# Fitting a helical minibinder to a bacterial VOC domain protein

The surface this binder covers, on a bacterial VOC domain-containing protein, is mostly loop. One stretch presents a methionine and two aromatic rings among polar side chains. Another runs from a short helix into an acidic loop, with a few strand residues completing the site.

Target sequence: MPVVGIGGVFFRARDPKALLQWYQSHLGIMTTDDYQWRQAAGPTVFMPFSETTDYFPADKPWMMNFRVTELDALLASLRAAGIDVTTDAAWDTPETGRFARIIDPEGNPVELWEPPAA

Starting binder, 94 residues: SQREFEETFRRVAEPGRRAEAAPTDTNYYRLFLLVNAAARRYKNAEGTPTERLLVALAEDIADEVYGILTTNSPEAKEAFIRRARRNIEAVERL

Backbone model:
Amino acid sequence: MPVVGIGGVFFRARDPKALLQWYQSHLGIMTTDDYQWRQAAGPTVFMPFSETTDYFPADKPWMMNFRVTELDALLASLRAAGIDVTTDAAWDTPETGRFARIIDPEGNPVELWEPPAA
Amino acid sequence: SQREFEETFRRVAEPGRRAEAAPTDTNYYRLFLLVNAAARRYKNAEGTPTERLLVALAEDIADEVYGILTTNSPEAKEAFIRRARRNIEAVERL
């Protein structure tokens, strides 16, 4: 009896309506009439890091990583909207894809990942 | 091609040295992704003895770095780091 995927991500927000609108506006995360996001198929990494990890801030119990197409266009759009984007050439390889980091309006870190071309 | 194979595994050495010089989980996670991608790409290919050894080393490095990222034991973490260093050095010698 297998688990077949992640069915939901739930997190606390000081202003849930405004935060959801921010994700919809800037990352294109859509909700249907039953509040479901129908995402494209693709790989997902599920990894419980050590409790002392420095991969994301110590006061955050997890960090979301979103798969992205056309990362350069998305980053340009985010910058035009005044959102700070962190990149580092050392993060990217032809084999693993490209990465960027942003922070949402409530201080949650978000990683953006464009997988390598097939 | 043999050139692409060598270039892929040469890329393992640089992230490995970066993780040793700055032992952050960001550097280890990038190394983990790279060695897994390299091993997966070549795992089922018919290869020379050297190529098969490089795949085995990449698989071992992936396991060791997974341990680095996930263990709460400082002693186990140090042991994983030592083993990863040896295997990265073996890749560099090939």
């Amino acid at each position: 009896m297998p688990v077949v995927g992640i069915g939901g991500v739930f997190f606390r927000a000081r202003d849930p309506k405004a935060l959801l609108q921010w994700y919809q506006s800037h990352l294109g995360i859509m909700t249907t009439d039953d509040y479901q996001w129908r995402q494209a198929a693709g790989p997902t990494v599920f990894m419980p890091f050590s409790e002392t990890t420095d991969y994301f801030p110590a006061d955050k119990p997890w960090m979301m990583n979103f798969r992205v197409t056309e990362l350069d266009a998305l980053l340009a759009s985010l910058r035009a909207a005044g959102i700070d984007v962190t990149t580092d050439a050392a993060w990217d390889t032809p084999e693993t894809g490209r990465f960027a980091r942003i922070i949402d309006p409530e201080g949650n870190p978000v990683e953006l990942w464009e997988p390598p071309a097939a | 091609s043999q050139r692409e194979f060598e270039e892929t595994f040469r890329r393992v050495a640089e992230p490995g040295r970066r993780a040793e010089a700055a032992p952050t989980d960001t550097n280890y996670y990038r190394l983990f992704l790279l060695v897994n991608a390299a091993a997966r790409r070549y795992k089922n290919a018919e290869g020379t003895p050297t190529e098969r050894l490089l795949v085995a080393l990449a698989e071992d490095i992936a396991d060791e770095v997974y341990g680095i990222l996930t263990t709460n034991s400082p002693e186990a973490k140090e042991a994983f780091i030592r083993r990863a260093r040896r295997n990265i050095e073996a890749v560099e010698r090939l």

The binder's first helix lies along target Ala90, Pro94 and Glu95. Its second reaches across both stretches, while its third and the following loop meet target Met47, Phe49, Ser50 and Glu51. Each step makes one change to the baseline, the best design so far. All structures and binding effects here are computed, not measured.

## 1. F32S

F32S is predicted to make the binder hold the target more loosely. Phe32, on the second helix, rests against target Met47; with serine there, the complex has no reliable modelled arrangement. A small hydroxyl side chain is probably a poor substitute for a ring beside methionine. Phe32 stays.

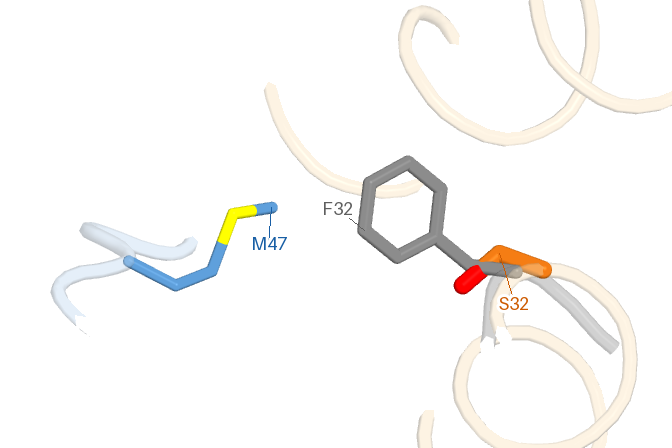
F32S beside target Met47, with the old side chain in gray, the new one in orange and target residues in blue. Here and below, any dashes link polar atoms that lie close in one sampled model; a bond that most other predictions lack is treated as absent in the text.

## 2. R30N

R30N keeps predicted affinity about at baseline. Arg30, on the second helix, hydrogen-bonds to target Tyr55, lies against Trp91 and Phe99, and forms a salt bridge with Glu111. Asparagine only grazes target Ala90 and Trp91, and binder Thr8 stops packing against target Glu95. Arginine also sits near the positive target Arg101, so relieved repulsion may offset these losses. Arg30 is retained.

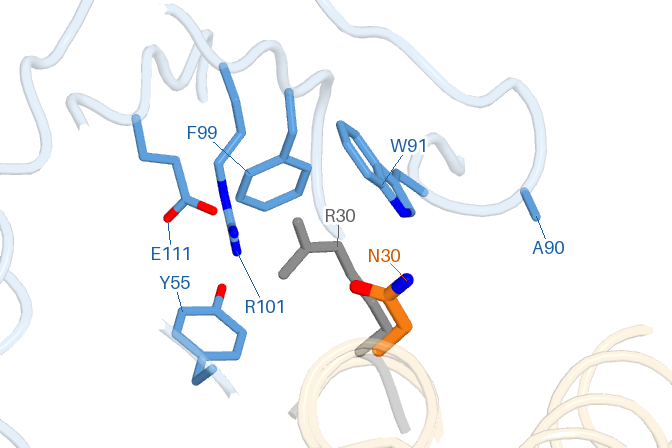
R30N with target Tyr55, Trp91, Phe99, Arg101 and Glu111.

## 3. Y29L

Y29L brings no real change in computed binding. Tyr29, on the second helix, contacts target Met47, Phe49 and Tyr55; leucine keeps Met47 and Tyr55. Binder Leu33 loses target Phe99, while binder Arg30 gains a hydrogen bond to the target Trp91 backbone. A smaller hydrophobe can apparently serve here, but the baseline keeps tyrosine.

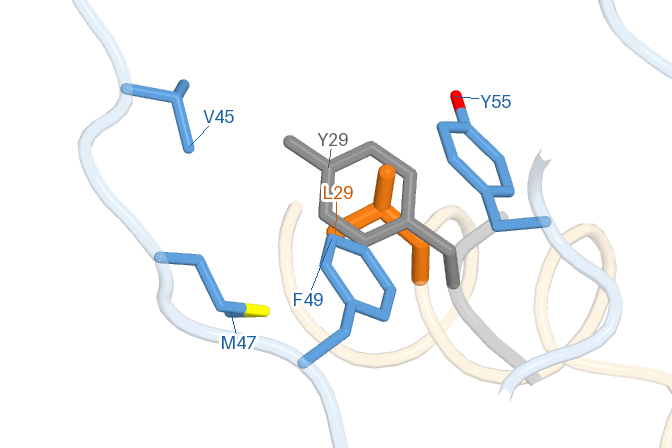
Y29L with target Val45, Met47, Phe49 and Tyr55.

## 4. D25M

D25M is predicted to give a poorer binder. Asp25, early in the second helix, hydrogen-bonds to target Thr53, makes a backbone hydrogen bond with Asp54 and leans on Tyr55. Methionine leaves the binding mode uncertain. The short polar side chain seems worth having despite the like charge on target Asp54, and it stays.

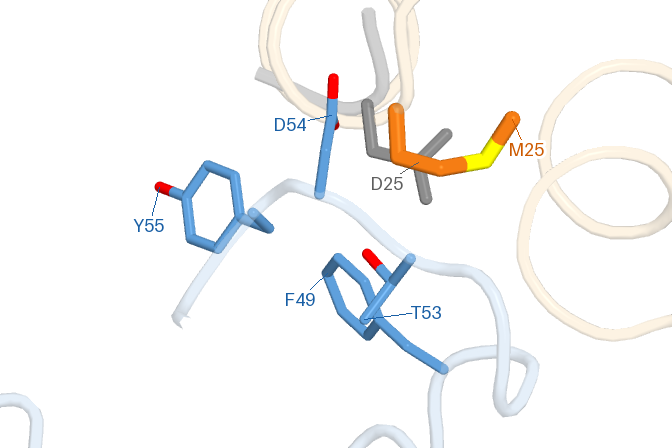
D25M with target Phe49, Thr53, Asp54 and Tyr55.

## 5. T26S

With T26S, the modelled complex appears more stable than the baseline. Thr26, on the second helix, touches target Tyr55 and Trp91. Serine keeps only Tyr55, and binder Arg30 now packs against that ring too. Removing the methyl group while keeping the hydroxyl may let the helix settle more comfortably. Ser26 joins the baseline.

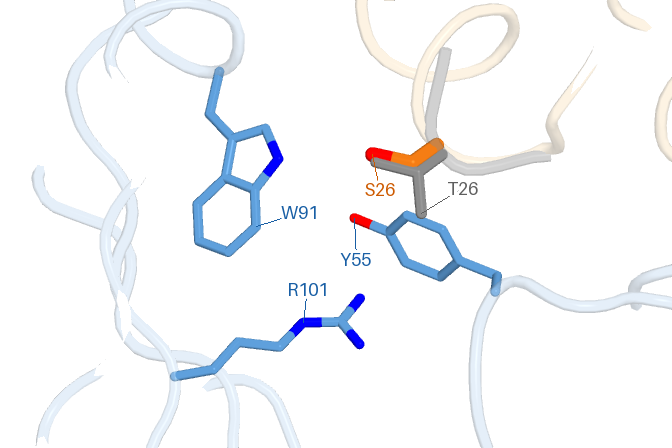
T26S with target Tyr55, Trp91 and Arg101.

## 6. S26A

S26A is expected to loosen binding. Ser26 sits against target Tyr55, whereas the alanine variant cannot be placed on the target with confidence. Small size alone is evidently not enough. The hydroxyl may matter, although no hydrogen bond from it to the target is seen. Serine remains.

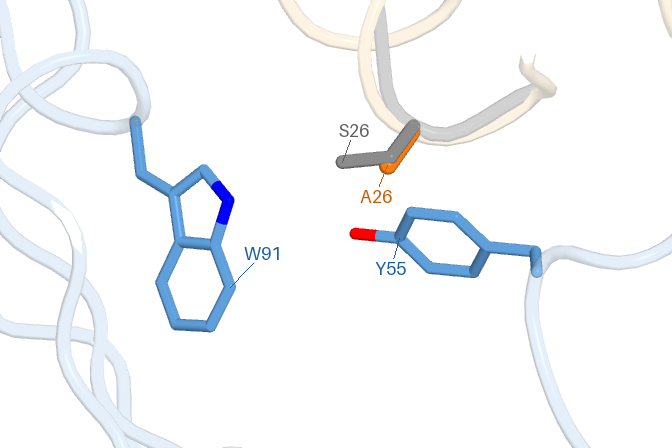
S26A with target Tyr55 and Trp91.

## 7. E64D

E64D leaves computed affinity essentially where it was. Neither glutamate nor aspartate at this third-helix position makes a lasting contact with the target. Shortening the side chain while preserving its charge presumably goes unnoticed at the interface. Glu64 is kept.

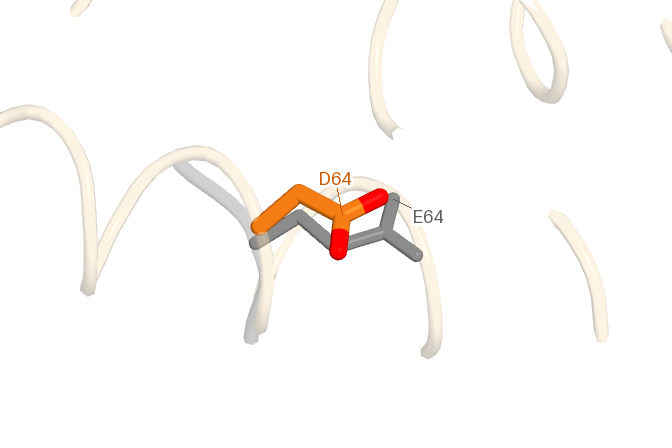
E64D, with no target residue close enough to draw.

## 8. V65L

V65L is, by prediction, level with the baseline. This third-helix position has no steady contact with the target as either valine or leucine. Binder Leu34 loses a contact with target Thr96, at no apparent cost. Val65 stays.

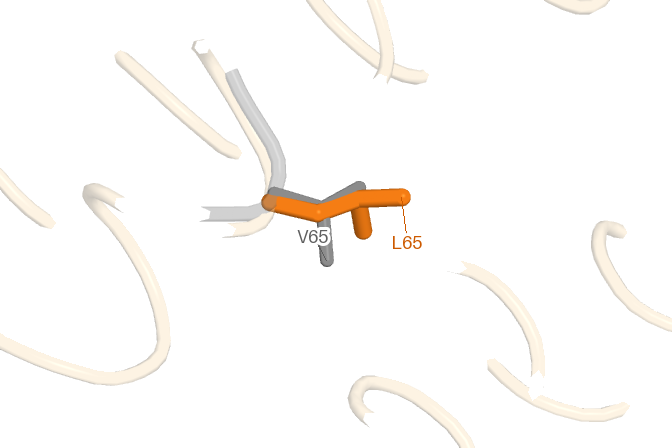
V65L, with no target residue near enough to show.

## 9. Y29I

Y29I is predicted to leave a much poorer binder. In place of tyrosine's packing against target Met47, Phe49 and Tyr55, there is no dependable docked structure. Leucine was tolerated, albeit before T26S, so shape is the likely issue: isoleucine branches next to the backbone and may fit this helical site badly. Tyr29 remains.

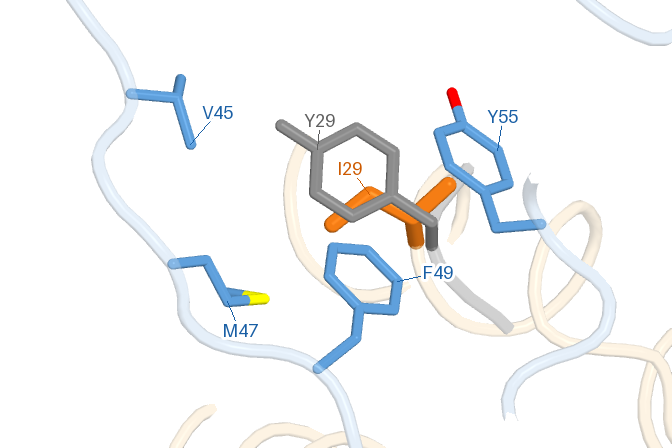
Y29I with target Val45, Met47, Phe49 and Tyr55.

## 10. N72P

Carrying N72P, the computed complex looks less stable. Asn72, in the loop after the third helix, hydrogen-bonds to target Ser50 and the Glu51 backbone, and packs against Glu51. Proline holds none of these contacts, and binder Thr71 loses its backbone hydrogen bond to target Ser50. Proline cannot donate hydrogen bonds and probably reshapes the loop as well. Asn72 is retained.

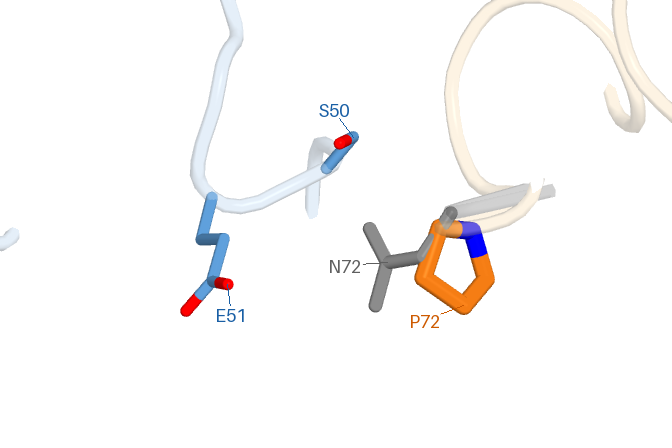
N72P with target Ser50 and Glu51.

## 11. Y66H

With Y66H, the binder is predicted to hold the target about as tightly as before. Tyr66, on the third helix, lies against target Met47, which histidine only brushes. This contact seems to contribute little, perhaps because other binder residues also cover that methionine. The baseline keeps Tyr66.

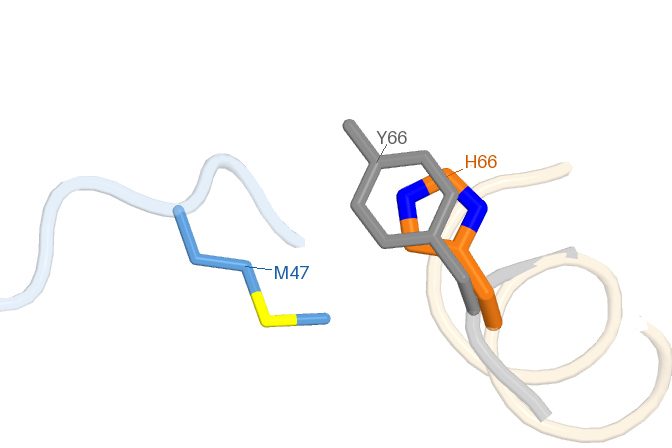
Y66H beside target Met47.

## 12. L69F

L69F lowers predicted affinity. Leu69, late in the third helix, nestles against target Met47 and Phe49 while its backbone hydrogen-bonds to that of Ser50. Phenylalanine yields no convincing model of the complex. A rigid ring may be too bulky where the two backbones approach so closely. Leu69 stays.

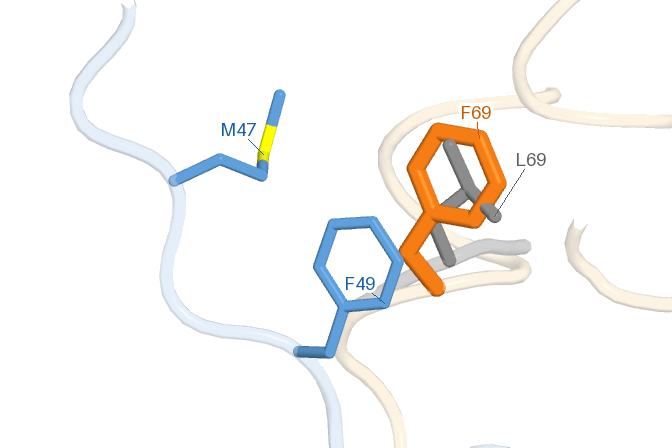
L69F with target Met47 and Phe49.

## 13. P15Y

P15Y is a large improvement in predicted binding. Pro15, in the first helix, has no steady contact with the target. Tyrosine hydrogen-bonds to the backbone of target Ala90 and Asp92 and packs against Ala90 and Thr93. Binder Arg11 gains packing on target Thr93 and Glu95, though binder Leu34 loses Thr96. The ring probably fills unused space while anchoring its hydroxyl, and removing proline may also steady the helix. Tyr15 enters the baseline.

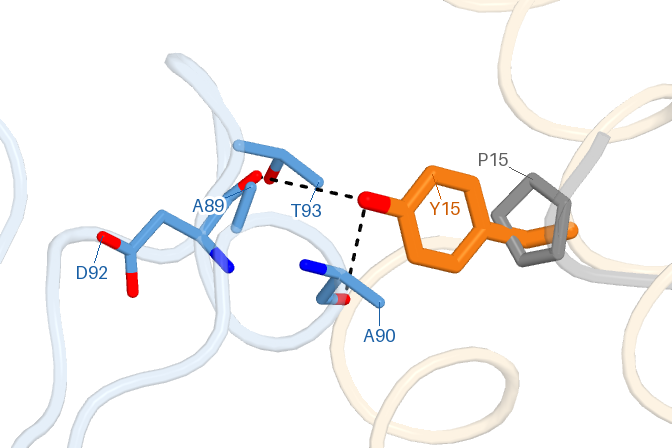
P15Y with target Ala89, Ala90, Asp92 and Thr93.

## 14. L33V

L33V is expected to make a weaker binder. Leu33, on the second helix, contacts target Thr96 and Phe99; valine meets Glu95 and Thr96 instead. Binder Arg30 gains a hydrogen bond to the target Trp91 backbone, but binder Thr8 loses its hold on target Glu95, and binder Arg11 on Thr93. Valine seems too short to reach the aromatic ring. Leucine is kept.

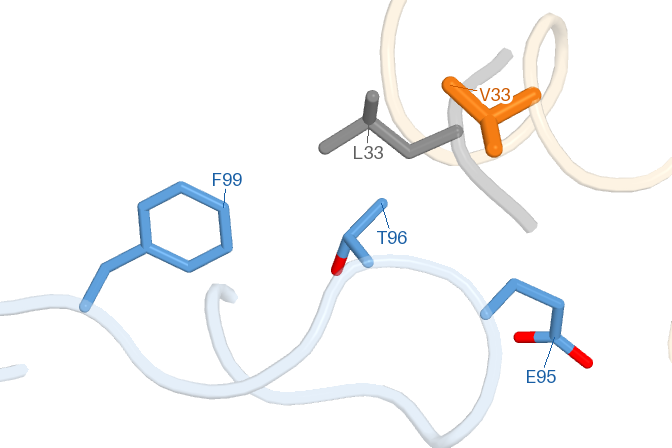
L33V with target Glu95, Thr96 and Phe99.

## 15. L33Q

With L33Q, the predicted complex is less stable. Glutamine preserves leucine's contact with target Thr96 but not with Phe99. Both replacements lose that ring, suggesting that the position needs reach and a nonpolar tip together. Leu33 remains.

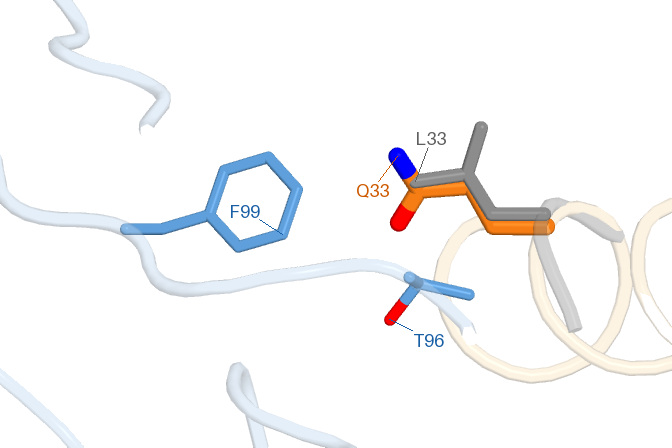
L33Q with target Thr96 and Phe99.

## 16. R11N

R11N is predicted to bind far more loosely. Arg11, on the first helix, runs along target Thr93, Pro94 and Glu95 and forms a salt bridge with Glu95. Short, neutral asparagine only skims Pro94 and Glu95. Losing both length and charge probably explains the drop. Arg11 stays.

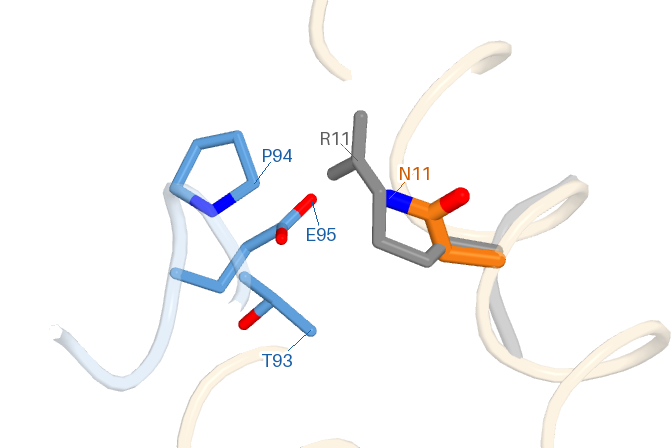
R11N with target Thr93, Pro94 and Glu95.

## 17. R11Y

R11Y sharply lowers computed affinity. Tyrosine retains arginine's packing on target Thr93 and Pro94, and binder Leu34 regains target Thr96, but this position's contact with Glu95 is gone. Since bulk does not rescue it, the salt bridge looks like the essential part. Arginine is retained.

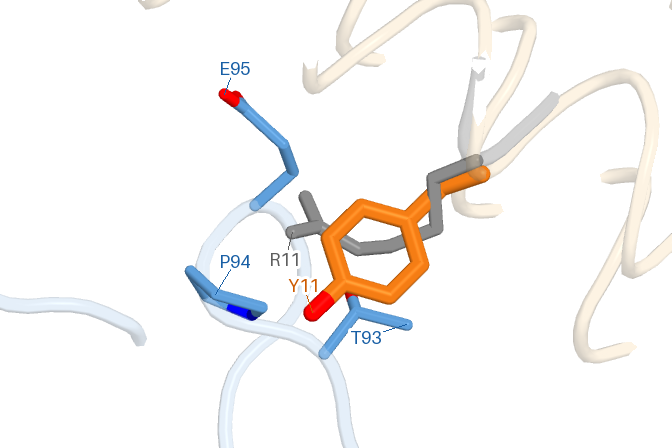
R11Y with target Thr93, Pro94 and Glu95.

## 18. D25W

D25W is a setback in predicted binding. Tryptophan spreads over target Phe49, Ser50 and Thr52 through Tyr55, but makes neither of aspartate's hydrogen bonds. Binder Tyr29 also loses target Met47, and binder Arg30 its packing on target Tyr55. As with methionine, a larger, greasier side chain seems unable to replace a well-placed polar one. Asp25 stays.

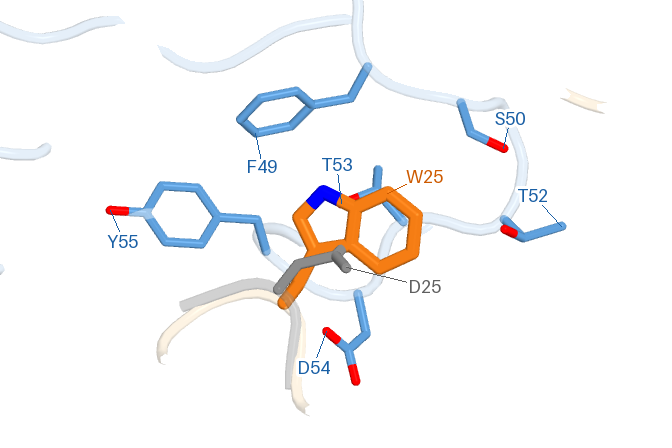
D25W with target Phe49, Ser50, Thr52, Thr53, Asp54 and Tyr55.

## 19. L69Y

L69Y is predicted to produce a much poorer binder. Tyrosine keeps leucine's packing on target Met47 and Phe49 and the backbone hydrogen bond with Ser50. Elsewhere, binder Tyr29 loses target Met47, and binder Arg11 its packing on target Glu95. Together with phenylalanine, this suggests that a ring crowds the site, though the contacts do not fully explain so large a drop. Leu69 remains.

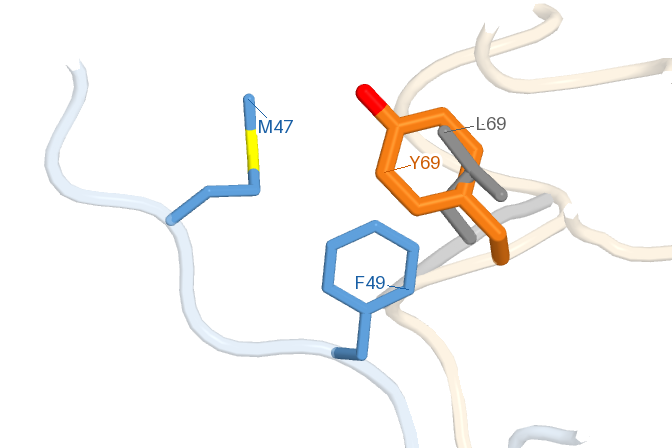
L69Y with target Met47 and Phe49.

## What this target wants from a binder

The best design carries T26S and P15Y. It is predicted to bind far better than the starting one, with a confidently modelled interface.

Final binder: SQREFEETFRRVAEYGRRAEAAPTDSNYYRLFLLVNAAARRYKNAEGTPTERLLVALAEDIADEVYGILTTNSPEAKEAFIRRARRNIEAVERL

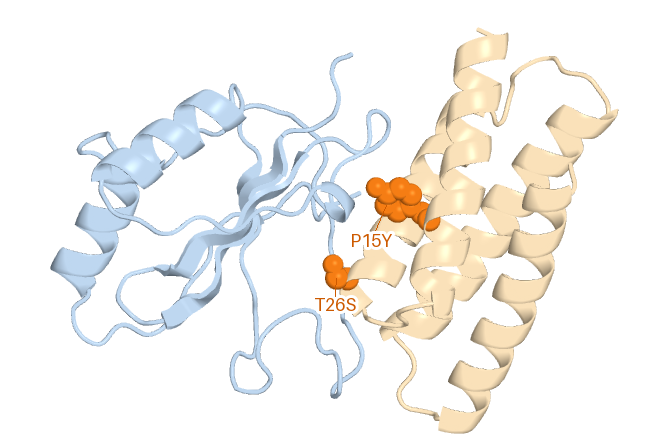
The whole final complex, with the target in pale blue, the binder in pale orange and the side chains that differ from the start as orange spheres.

On the binder's first helix, the predictions favor a long, positive side chain at 11 to pair with target Glu95, and tyrosine at 15 to hydrogen-bond to the backbone of target Ala90 and Asp92. Along the other target loop, they favor compact polar binder residues: Asp25 for target Thr53, Ser26 beside target Tyr55, and Asn72 for target Ser50 and Glu51.

Nonpolar contacts need the appropriate shape. The models prefer tyrosine or leucine at binder position 29 and leucine at 69, against target Met47 and Phe49, with Leu33 reaching target Phe99. They also favor keeping binder Phe32, although its contact with target Met47 is not a steady feature of the final model. Binder positions 30, 64, 65 and 66 each tolerate the one change tried.

The predictions argue against neutral residues at 11, large hydrophobes at 25, alanine at 26, isoleucine at 29, serine at 32, short or polar side chains at 33, aromatic rings at 69 and proline at 72. Added bulk is predicted to help where it makes new, specific contacts, and to hurt where it displaces a side chain that already fits.